Mutations in an antibody Fv designed against a ketosteroid isomerase-like protein

The target was a ketosteroid isomerase-like protein from Microbacteriaceae. Its site comprised a largely nonpolar helical face and a neighbouring loop, bordered by charged residues. All structures and binding effects described here were computed, not measured.

Target sequence: MTDSLPTDRSTSEMTPEVLAAFSDAWTRHDLEALMSHVTDDCVYSASVGPEPGQTWSGKEQVREGFAIMLAFDTGHERHEEENPIIAGPRGAATWSFTGPGPDGTTQTTRGCDIYEFRGGKIARKDAFRKVYQADLHQ

Starting design: VH: QVQLQESGPGLVKPSQTLSLTCSFSGFSLDESYNGVGWIRQPSGKGLEWLAHISWDDDRAYNPSLKSRLTISKDTSKNQVSLKITSVTAADTAVYFCAHILFLIAAMDYWGQGTLVTVSS VL: DIQMTQSTSSLSASVGDRVTITCRASQSVNRILNWYQQKPGKAVKLLIYYASKLQSGVPSRFSGSGSGTDYTLTISSLQQEDFATYFCQQISGGVSTFGQGTKLEIK

Co-folded model of the target and the binder:
């Protein structure tokens, strides 16, 4: 039984299907599924927090960071780019949330994630968010 | 030095709208990761979360009360307001506002509370 | 909708005792579980966040533990000033829920 063995970790690449499963885990608020997709030394930088953004390093801190971000996710409609960019050990995906904004009107917040991949898992997730400024139209 | 203070009418008649204001200092809702929440406590009972609003105007409401609640903010005045429509005696409680620190997912500073009595 | 249960509504202990207060969630809360202290005439005080992290200015005799659905607050050597009501809190999907509270009475 030698021939159906998976490739070794150094040759495994991220796939659109695996990255989509990671994104689906956010929608389902499934912390264990999120954690199954990251490396032990993963670095997660959130799109919010003190400049340059809150950062969690290593599996235990990343678990905390994901749990915190999930706690305040109200389930506003989430849209992700269906065809993320995957270029070997690097990738990018865009996302958006739609919900109530200032004055009760519907607002869409857009952002993106920049990834580093290793062994079919996420080694870095660096998140960016477009800043909303209500008074740009004054 | 975060401080919060609730203000409200003290006495409200049934069927009216209860309006509450939280005035705060030591943080701004212009800064990412800040929010303000409202919690109430009927006499001799536990704490009941009502609503919160974040710096990016994301809002959440207690599902059992959502149709009666409206939270809003005035960032330039460092104020957050809560309205509760169609009040009954069940809305008699001490009302608290609290600072929410998003990055620890907790309410780290609270006001002293203001009593609101619903009575005809 | 997540329910938080503090099965003990009141307990009595003596100064110097080790006291444990429990909180159970109806489903996993991923350690997003906070503990608060309420004393008559004083503002509610955050003690513990993320299940086990001590808020600044809180005495080290307070500690928290747990994961999944079961969480505890421990006071390792009870002091006179620890007479209070203690609440657990979770946050999930933007919705917050408190436990019913446990009143700690010092003999």
């Amino acid at each position: 039984m030698t021939d159906s063995l998976p490739t070794d970790r150094s040759t495994s690449e991220m796939t659109p299907e695996v990255l989509a499963a990671f994104s689906d885990a956010w929608t389902r608020h499934d912390l264990e599924a999120l954690m199954s997709h990251v490396t032990d030394d993963c670095v997660y930088s959130a799109s919010v927090g003190p400049e340059p953004g809150q950062t969690w390093s290593g599996k235990e801190q990343v678990r905390e960071g994901f749990a915190i971000m999930l706690a305040f996710d109200t389930g506003h409609e989430r849209h992700e780019e269906e065809n993320p960019i995957i270029a070997g050990p690097r990738g990018a995906a865009t996302w958006s949330f739609t919900g109530p904004g200032p004055d009760g009107t519907t607002q869409t917040t857009r952002g993106c994630d920049i990834y580093e991949f290793r062994g079919g898992k996420i080694a870095r997730k660096d998140a960016f968010r477009k800043v909303y400024q209500a008074d740009l139209h004054q | 030095q975060v401080q919060l203070q609730e203000s409200g009418p003290g006495l409200v008649k049934p069927s009216q709208t209860l309006s509450l204001t939280c005035s705060f200092s030591g943080f701004s809702l212009d800064e990412s990761y800040n929010g303000v929440g409202w919690i109430r406590q009927p006499s001799g009972k536990g704490l009941e979360w009502l609503a919160h609003i974040s710096w990016d105007d994301d809002r959440a409401y207690n599902p059992s009360l959502k149709s009666r609640l409206t939270i809003s903010k005035d960032t330039s005045k460092n104020q957050v307001s809560l309205k509760i429509t169609s009040v009954t005696a069940a809305d008699t409680a001490v009302y608290f506002c609290a600072h929410i620190l998003f990055l620890i997912a907790a309410m780290d500073y609270w006001g002293q509370g203001t009593l609101v009595t619903v009575s005809s | 909708d997540i329910q938080m249960t503090q099965s003990t509504s009141s307990l009595s202990a003596s100064v110097g005792d080790r006291v444990t207060i429990t909180c159970r969630a109806s489903q996993s809360v991923n350690r997003i579980l906070n503990w608060y202290q309420q004393k008559p005439g004083k503002a509610v005080k955050l003690l513990i966040y993320y299940a086990s992290k001590l808020q600044s200015g809180v005495p080290s005799r307070f500690s928290g533990s747990g994961s999944g659905t079961d969480y505890t607050l421990t006071i390792s050597s009870l002091q006179q000033e620890d007479f209070a009501t203690y609440f657990c809190q979770q946050i999930s999907g933007g919705v917050s829920t408190f436990g019913q509270g446990t009143k700690l009475e010092i003999k």

Binder residues carry the prefix H: (heavy) or L: (light) and are numbered sequentially along each chain; target residues have no prefix. Initially, both CDR3 loops met the helix around Ala71 and Phe72, while the heavy chain also covered Val48, Gly49 and Pro50. Salt bridges joined H:Asp56 to Arg129 and L:Lys53 to Glu64.

In round 1, L:Ile91→Leu in CDR-L3 was predicted to be very harmful. The isoleucine had rested against Ala71 and Phe72, whereas the variant could not be placed reliably on the target. Since these side chains are isomers, shape probably mattered more than hydrophobicity alone.

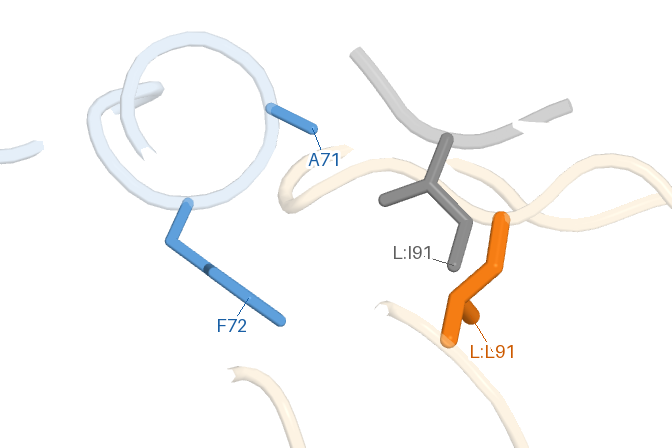
L:Ile91→Leu beside Ala71 and Phe72, with the old side chain gray, the new one orange and target residues blue. Only one of the repeated predictions is pictured each time, with dashes for its possible hydrogen bonds; a bond that most other predictions lack is treated as absent in the text.

Round 2 combined H:Ala105→Tyr + L:Asn30→Met and gave a much poorer predicted binder than the start. The alanine had contacted Phe72 and the asparagine Leu31, but no dependable binding arrangement emerged for the variant. Tyrosine may have crowded the helix, although neither mutation was examined alone.

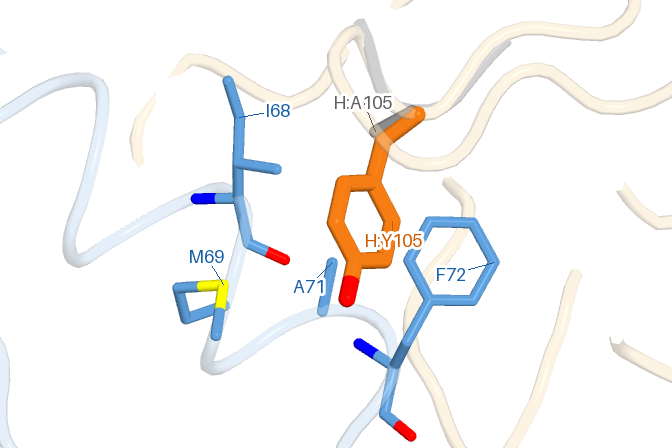
H:Ala105→Tyr near Ile68, Met69, Ala71 and Phe72, with the variant superimposed on the earlier pose.

H:Phe102→Pro, in round 3, was predicted to be strongly harmful. This CDR-H3 phenylalanine had lain against Val48, Met69 and Phe72, and its replacement left the binder's placement uncertain. Proline removes the aromatic surface and constrains the backbone, either of which could have been responsible.

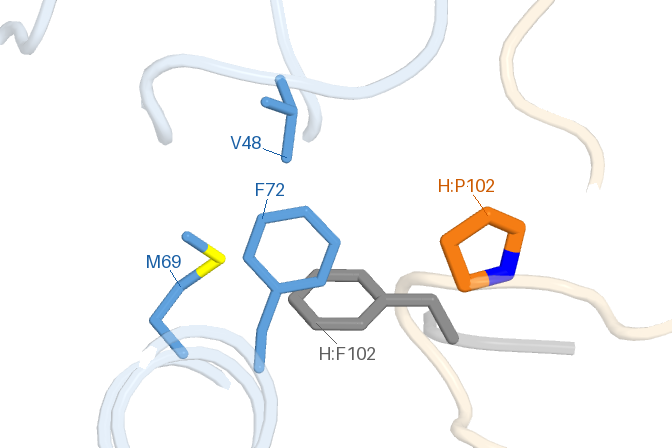
H:Phe102→Pro with Val48, Met69 and Phe72.

In round 4, L:Gly93→Ser was predicted to be harmless. Serine preserved the backbone hydrogen bond to Ala71 and added a hydrogen bond to His29, while H:Tyr33 gained contact with Val48. These additions brought no evident advantage, and the start remained the running best.

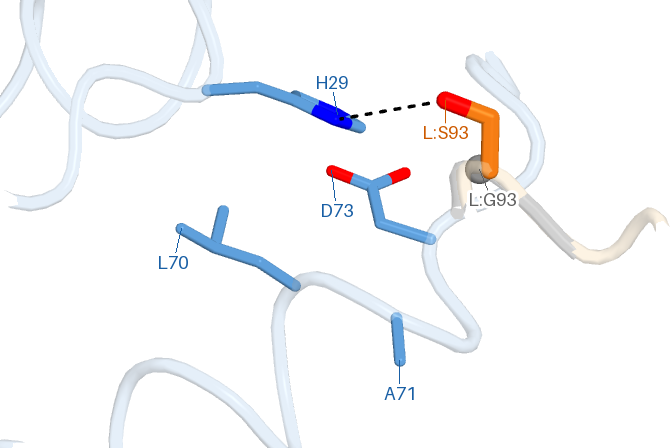
L:Gly93→Ser with His29, Leu70, Ala71 and Asp73.

Round 5 introduced H:Asp30→Leu + H:Ser32→Ala in CDR-H1, yielding a better predicted binder that became the running best. The aspartate had lacked a persistent target contact, and leucine only grazed Gln133; alanine brushed Gly49 as serine had. Both mutations reduced polarity, but these marginal contacts neither explained the gain nor showed which mattered.

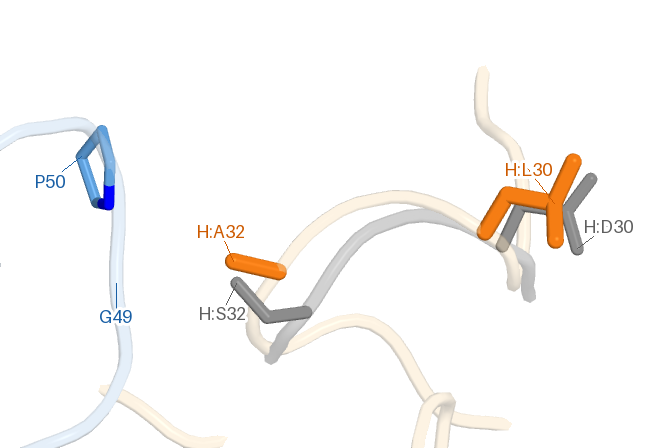
H:Asp30→Leu + H:Ser32→Ala with Gly49 and Pro50.

L:Gly93→Ala, in round 6, produced a far poorer predicted binder than the running best. Alanine kept the backbone bond to Ala71 and reached Phe72. Despite further new contacts elsewhere, H:His52 parted from Phe72, H:Trp55 left Val48, and the salt bridge between H:Asp56 and Arg129 disappeared. The binder may have shifted, but side-chain size alone could not explain this, since serine had been tolerated in the starting design.

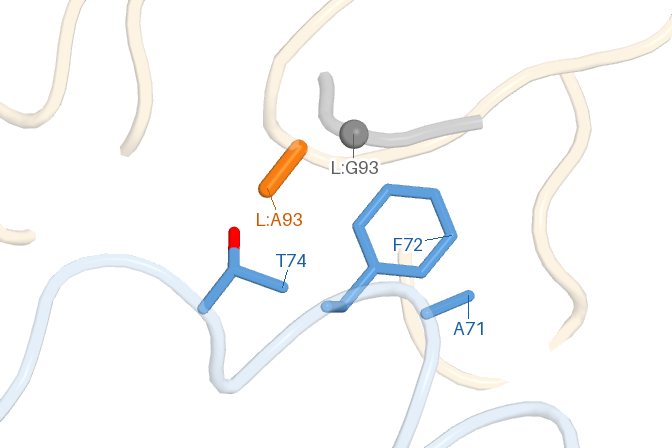
L:Gly93→Ala near Ala71, Phe72 and Thr74, with the old binder superimposed on the new pose.

In round 7, H:Arg59→Val in CDR-H2 was predicted to be helpful and was carried forward. Arginine had hydrogen-bonded to the backbone of Gly101. Valine instead nestled against Pro100, Gly101 and Pro102, forming a backbone hydrogen bond with Pro100. H:Ile53 also met Pro102, while in the framework H:Thr70 contacted Asp103 and H:Ile71 bonded to its backbone. A compact, β-branched residue plausibly let the two backbones lie closer together.

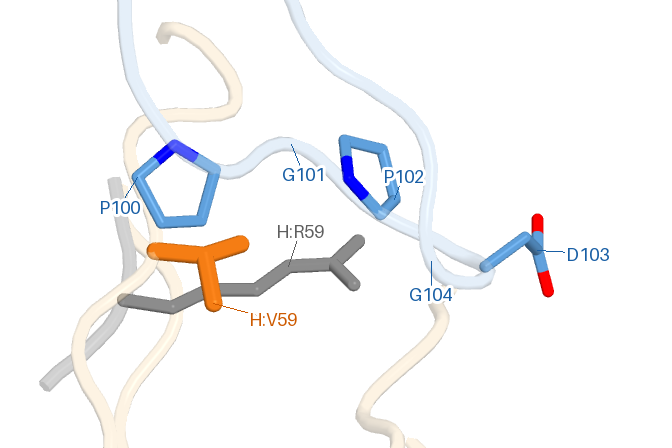
H:Arg59→Val beside the target segment from Pro100 to Gly104.

Round 8 tested H:Phe102→Tyr, which was predicted to be neutral and was not retained. In the running best, the phenylalanine's steady partner was now Phe72, and tyrosine maintained that contact. H:Trp55 gained a backbone hydrogen bond to Gln133. The position apparently had room for a hydroxyl on the ring.

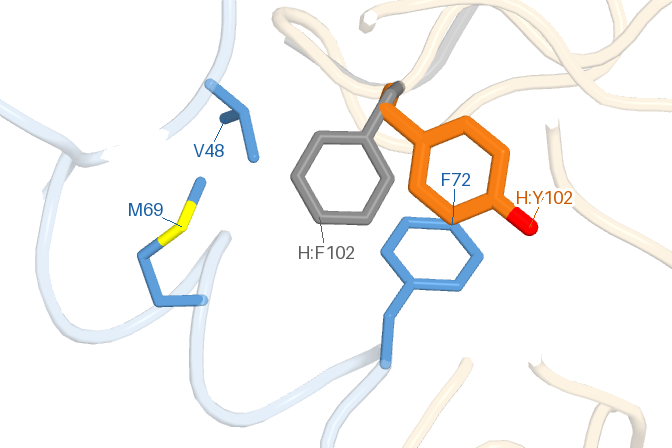
H:Phe102→Tyr with Val48, Met69 and Phe72.

At the same position, H:Phe102→Lys gave a poorer predicted binder in round 9. Lysine still touched Phe72, but H:Tyr33 exchanged Gly49 and Pro50 for Met69, and H:Val59 lost its backbone bond to Pro100. Taken with the proline and tyrosine variants, this suggested that the nonpolar patch preferred an aromatic ring.

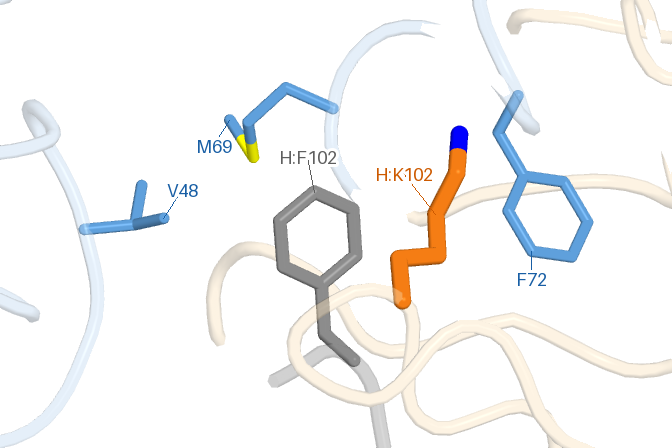
H:Phe102→Lys with Val48, Met69 and Phe72.

In round 10, H:Leu101→Asp was predicted to be harmless, leaving the running best unchanged. Neither residue consistently touched the target, which probably explained why a charge was tolerated here in CDR-H3. A new hydrogen bond from H:Ser72 to Asp103 brought no net benefit.

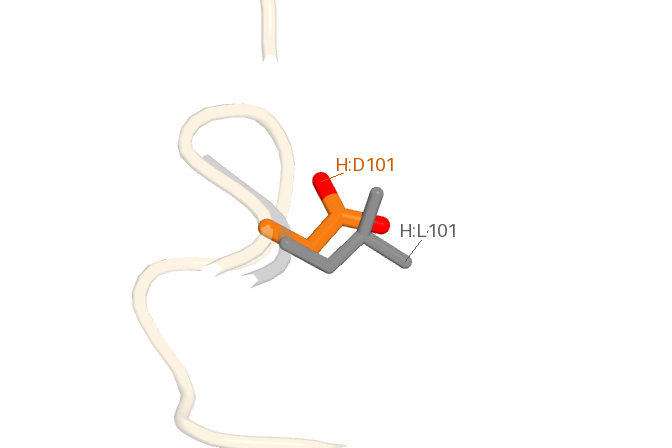
H:Leu101→Asp, with no target residue near enough to be drawn.

Round 11, H:Tyr33→Glu, yielded a better predicted binder and a new running best. Tyrosine had leaned on Gly49 and Pro50, which glutamate merely skimmed. Elsewhere, H:Leu29 and H:Trp55 gained backbone hydrogen bonds to Gln133, and H:Asp57 bonded to the backbone of Ala134. Glutamate formed no salt bridge, so the benefit may have been indirect, with removal of the ring letting the heavy chain settle against the target's C-terminal segment.

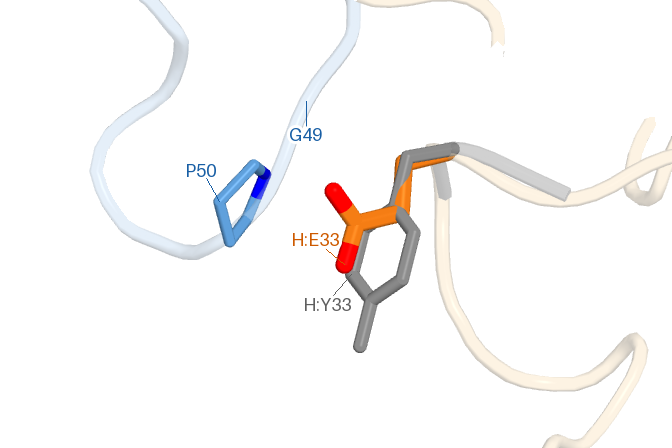
H:Tyr33→Glu with Gly49 and Pro50.

In round 12, H:Val59→Leu + L:Gly93→Pro was predicted to be severely harmful. Leucine still covered Pro100 through Pro102 but lacked the backbone bond to Pro100. Proline, which has no amide hydrogen, contacted His29 and lost the backbone bonds that glycine by then made with Leu70 and Ala71. Heavy-chain contacts with Gly49, Pro102 and Gln133 were also lost. Disrupted backbone pairing was a likely cause, although the mutations' contributions could not be separated.

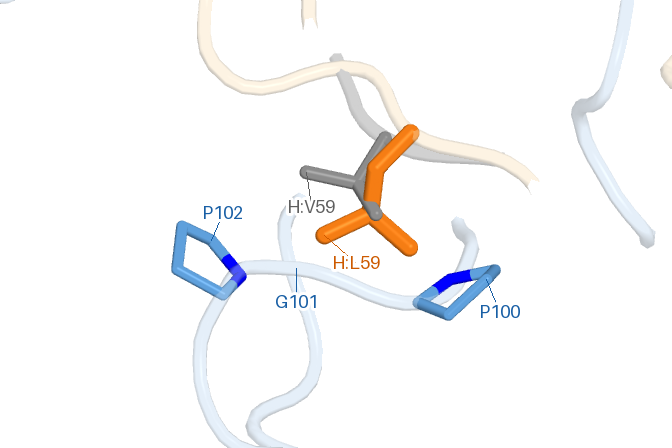
H:Val59→Leu with Pro100, Gly101 and Pro102.

L:Ile32→Trp in CDR-L1 gave a much poorer predicted binder in round 13. Isoleucine had fitted against Ala67, Ile68 and Ala71, and no trustworthy complex was obtained with tryptophan. The indole was probably too bulky for such a close approach to the helix.

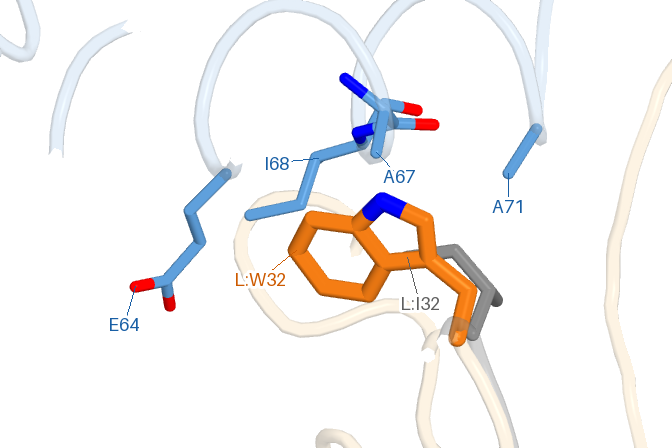
L:Ile32→Trp near Glu64, Ala67, Ile68 and Ala71, with the variant superimposed on the earlier pose.

In round 14, H:Asp58→Ser was predicted to be neutral and was not kept. Aspartate had made only glancing contact with Phe72, Phe97, Pro100 and Gln107, and serine was similarly loose against Pro100, Gln107 and Thr109. H:Ser72 again gained a hydrogen bond to Asp103. The aspartate's charge therefore seemed dispensable.

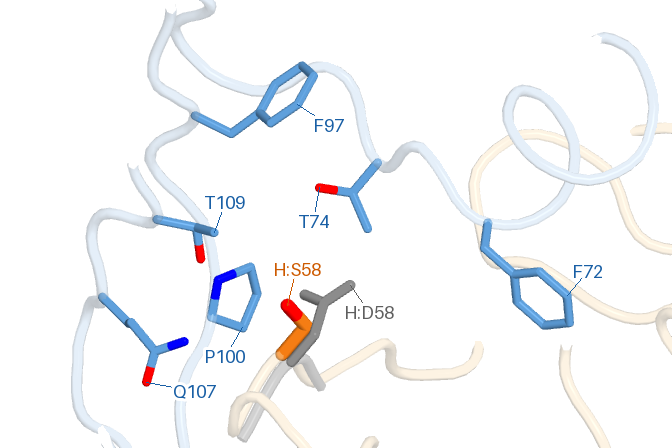
H:Asp58→Ser with Phe72, Thr74, Phe97, Pro100, Gln107 and Thr109.

The best design overall was that of round 11, a far better predicted binder than the start, with a confidently modelled interface. It carried H:Asp30→Leu + H:Ser32→Ala + H:Tyr33→Glu + H:Arg59→Val.

Final design: VH: QVQLQESGPGLVKPSQTLSLTCSFSGFSLLEAENGVGWIRQPSGKGLEWLAHISWDDDVAYNPSLKSRLTISKDTSKNQVSLKITSVTAADTAVYFCAHILFLIAAMDYWGQGTLVTVSS VL: DIQMTQSTSSLSASVGDRVTITCRASQSVNRILNWYQQKPGKAVKLLIYYASKLQSGVPSRFSGSGSGTDYTLTISSLQQEDFATYFCQQISGGVSTFGQGTKLEIK

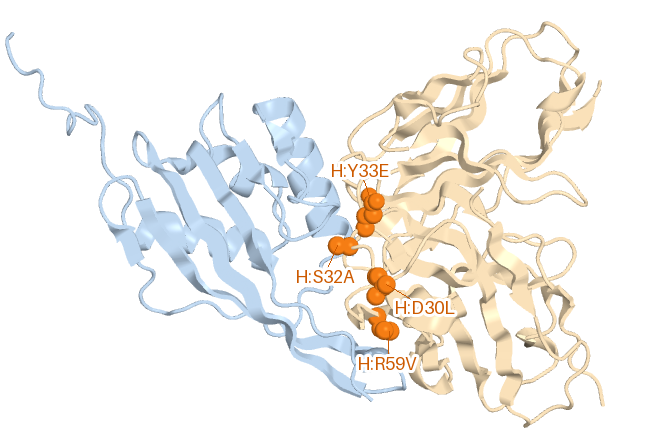
The final complex, with the target pale blue, the binder pale orange and side chains that differ from the start as orange spheres.

Against the helix bearing Ala71 and Phe72, the predictions favored closely fitting nonpolar side chains: L:Ile32, L:Ile91, and phenylalanine or tyrosine at H:102, supported by H:Ile100 and probably a small residue at H:105. They favored backbone pairing through L:Gly93, where serine was also tolerated, and through H:Val59 beside Pro100. In CDR-H1 they preferred glutamate to tyrosine at H:33, along with the H:Leu30 and H:Ala32 pair. The salt bridges of H:Asp56 and L:Lys53 persisted in the best design, while H:58 and H:101 each accepted a change in charge. The substitutions to avoid were tryptophan at L:32, leucine at L:91, alanine at L:93, and proline or lysine at H:102, together with the combinations H:Ala105→Tyr + L:Asn30→Met and H:Val59→Leu + L:Gly93→Pro.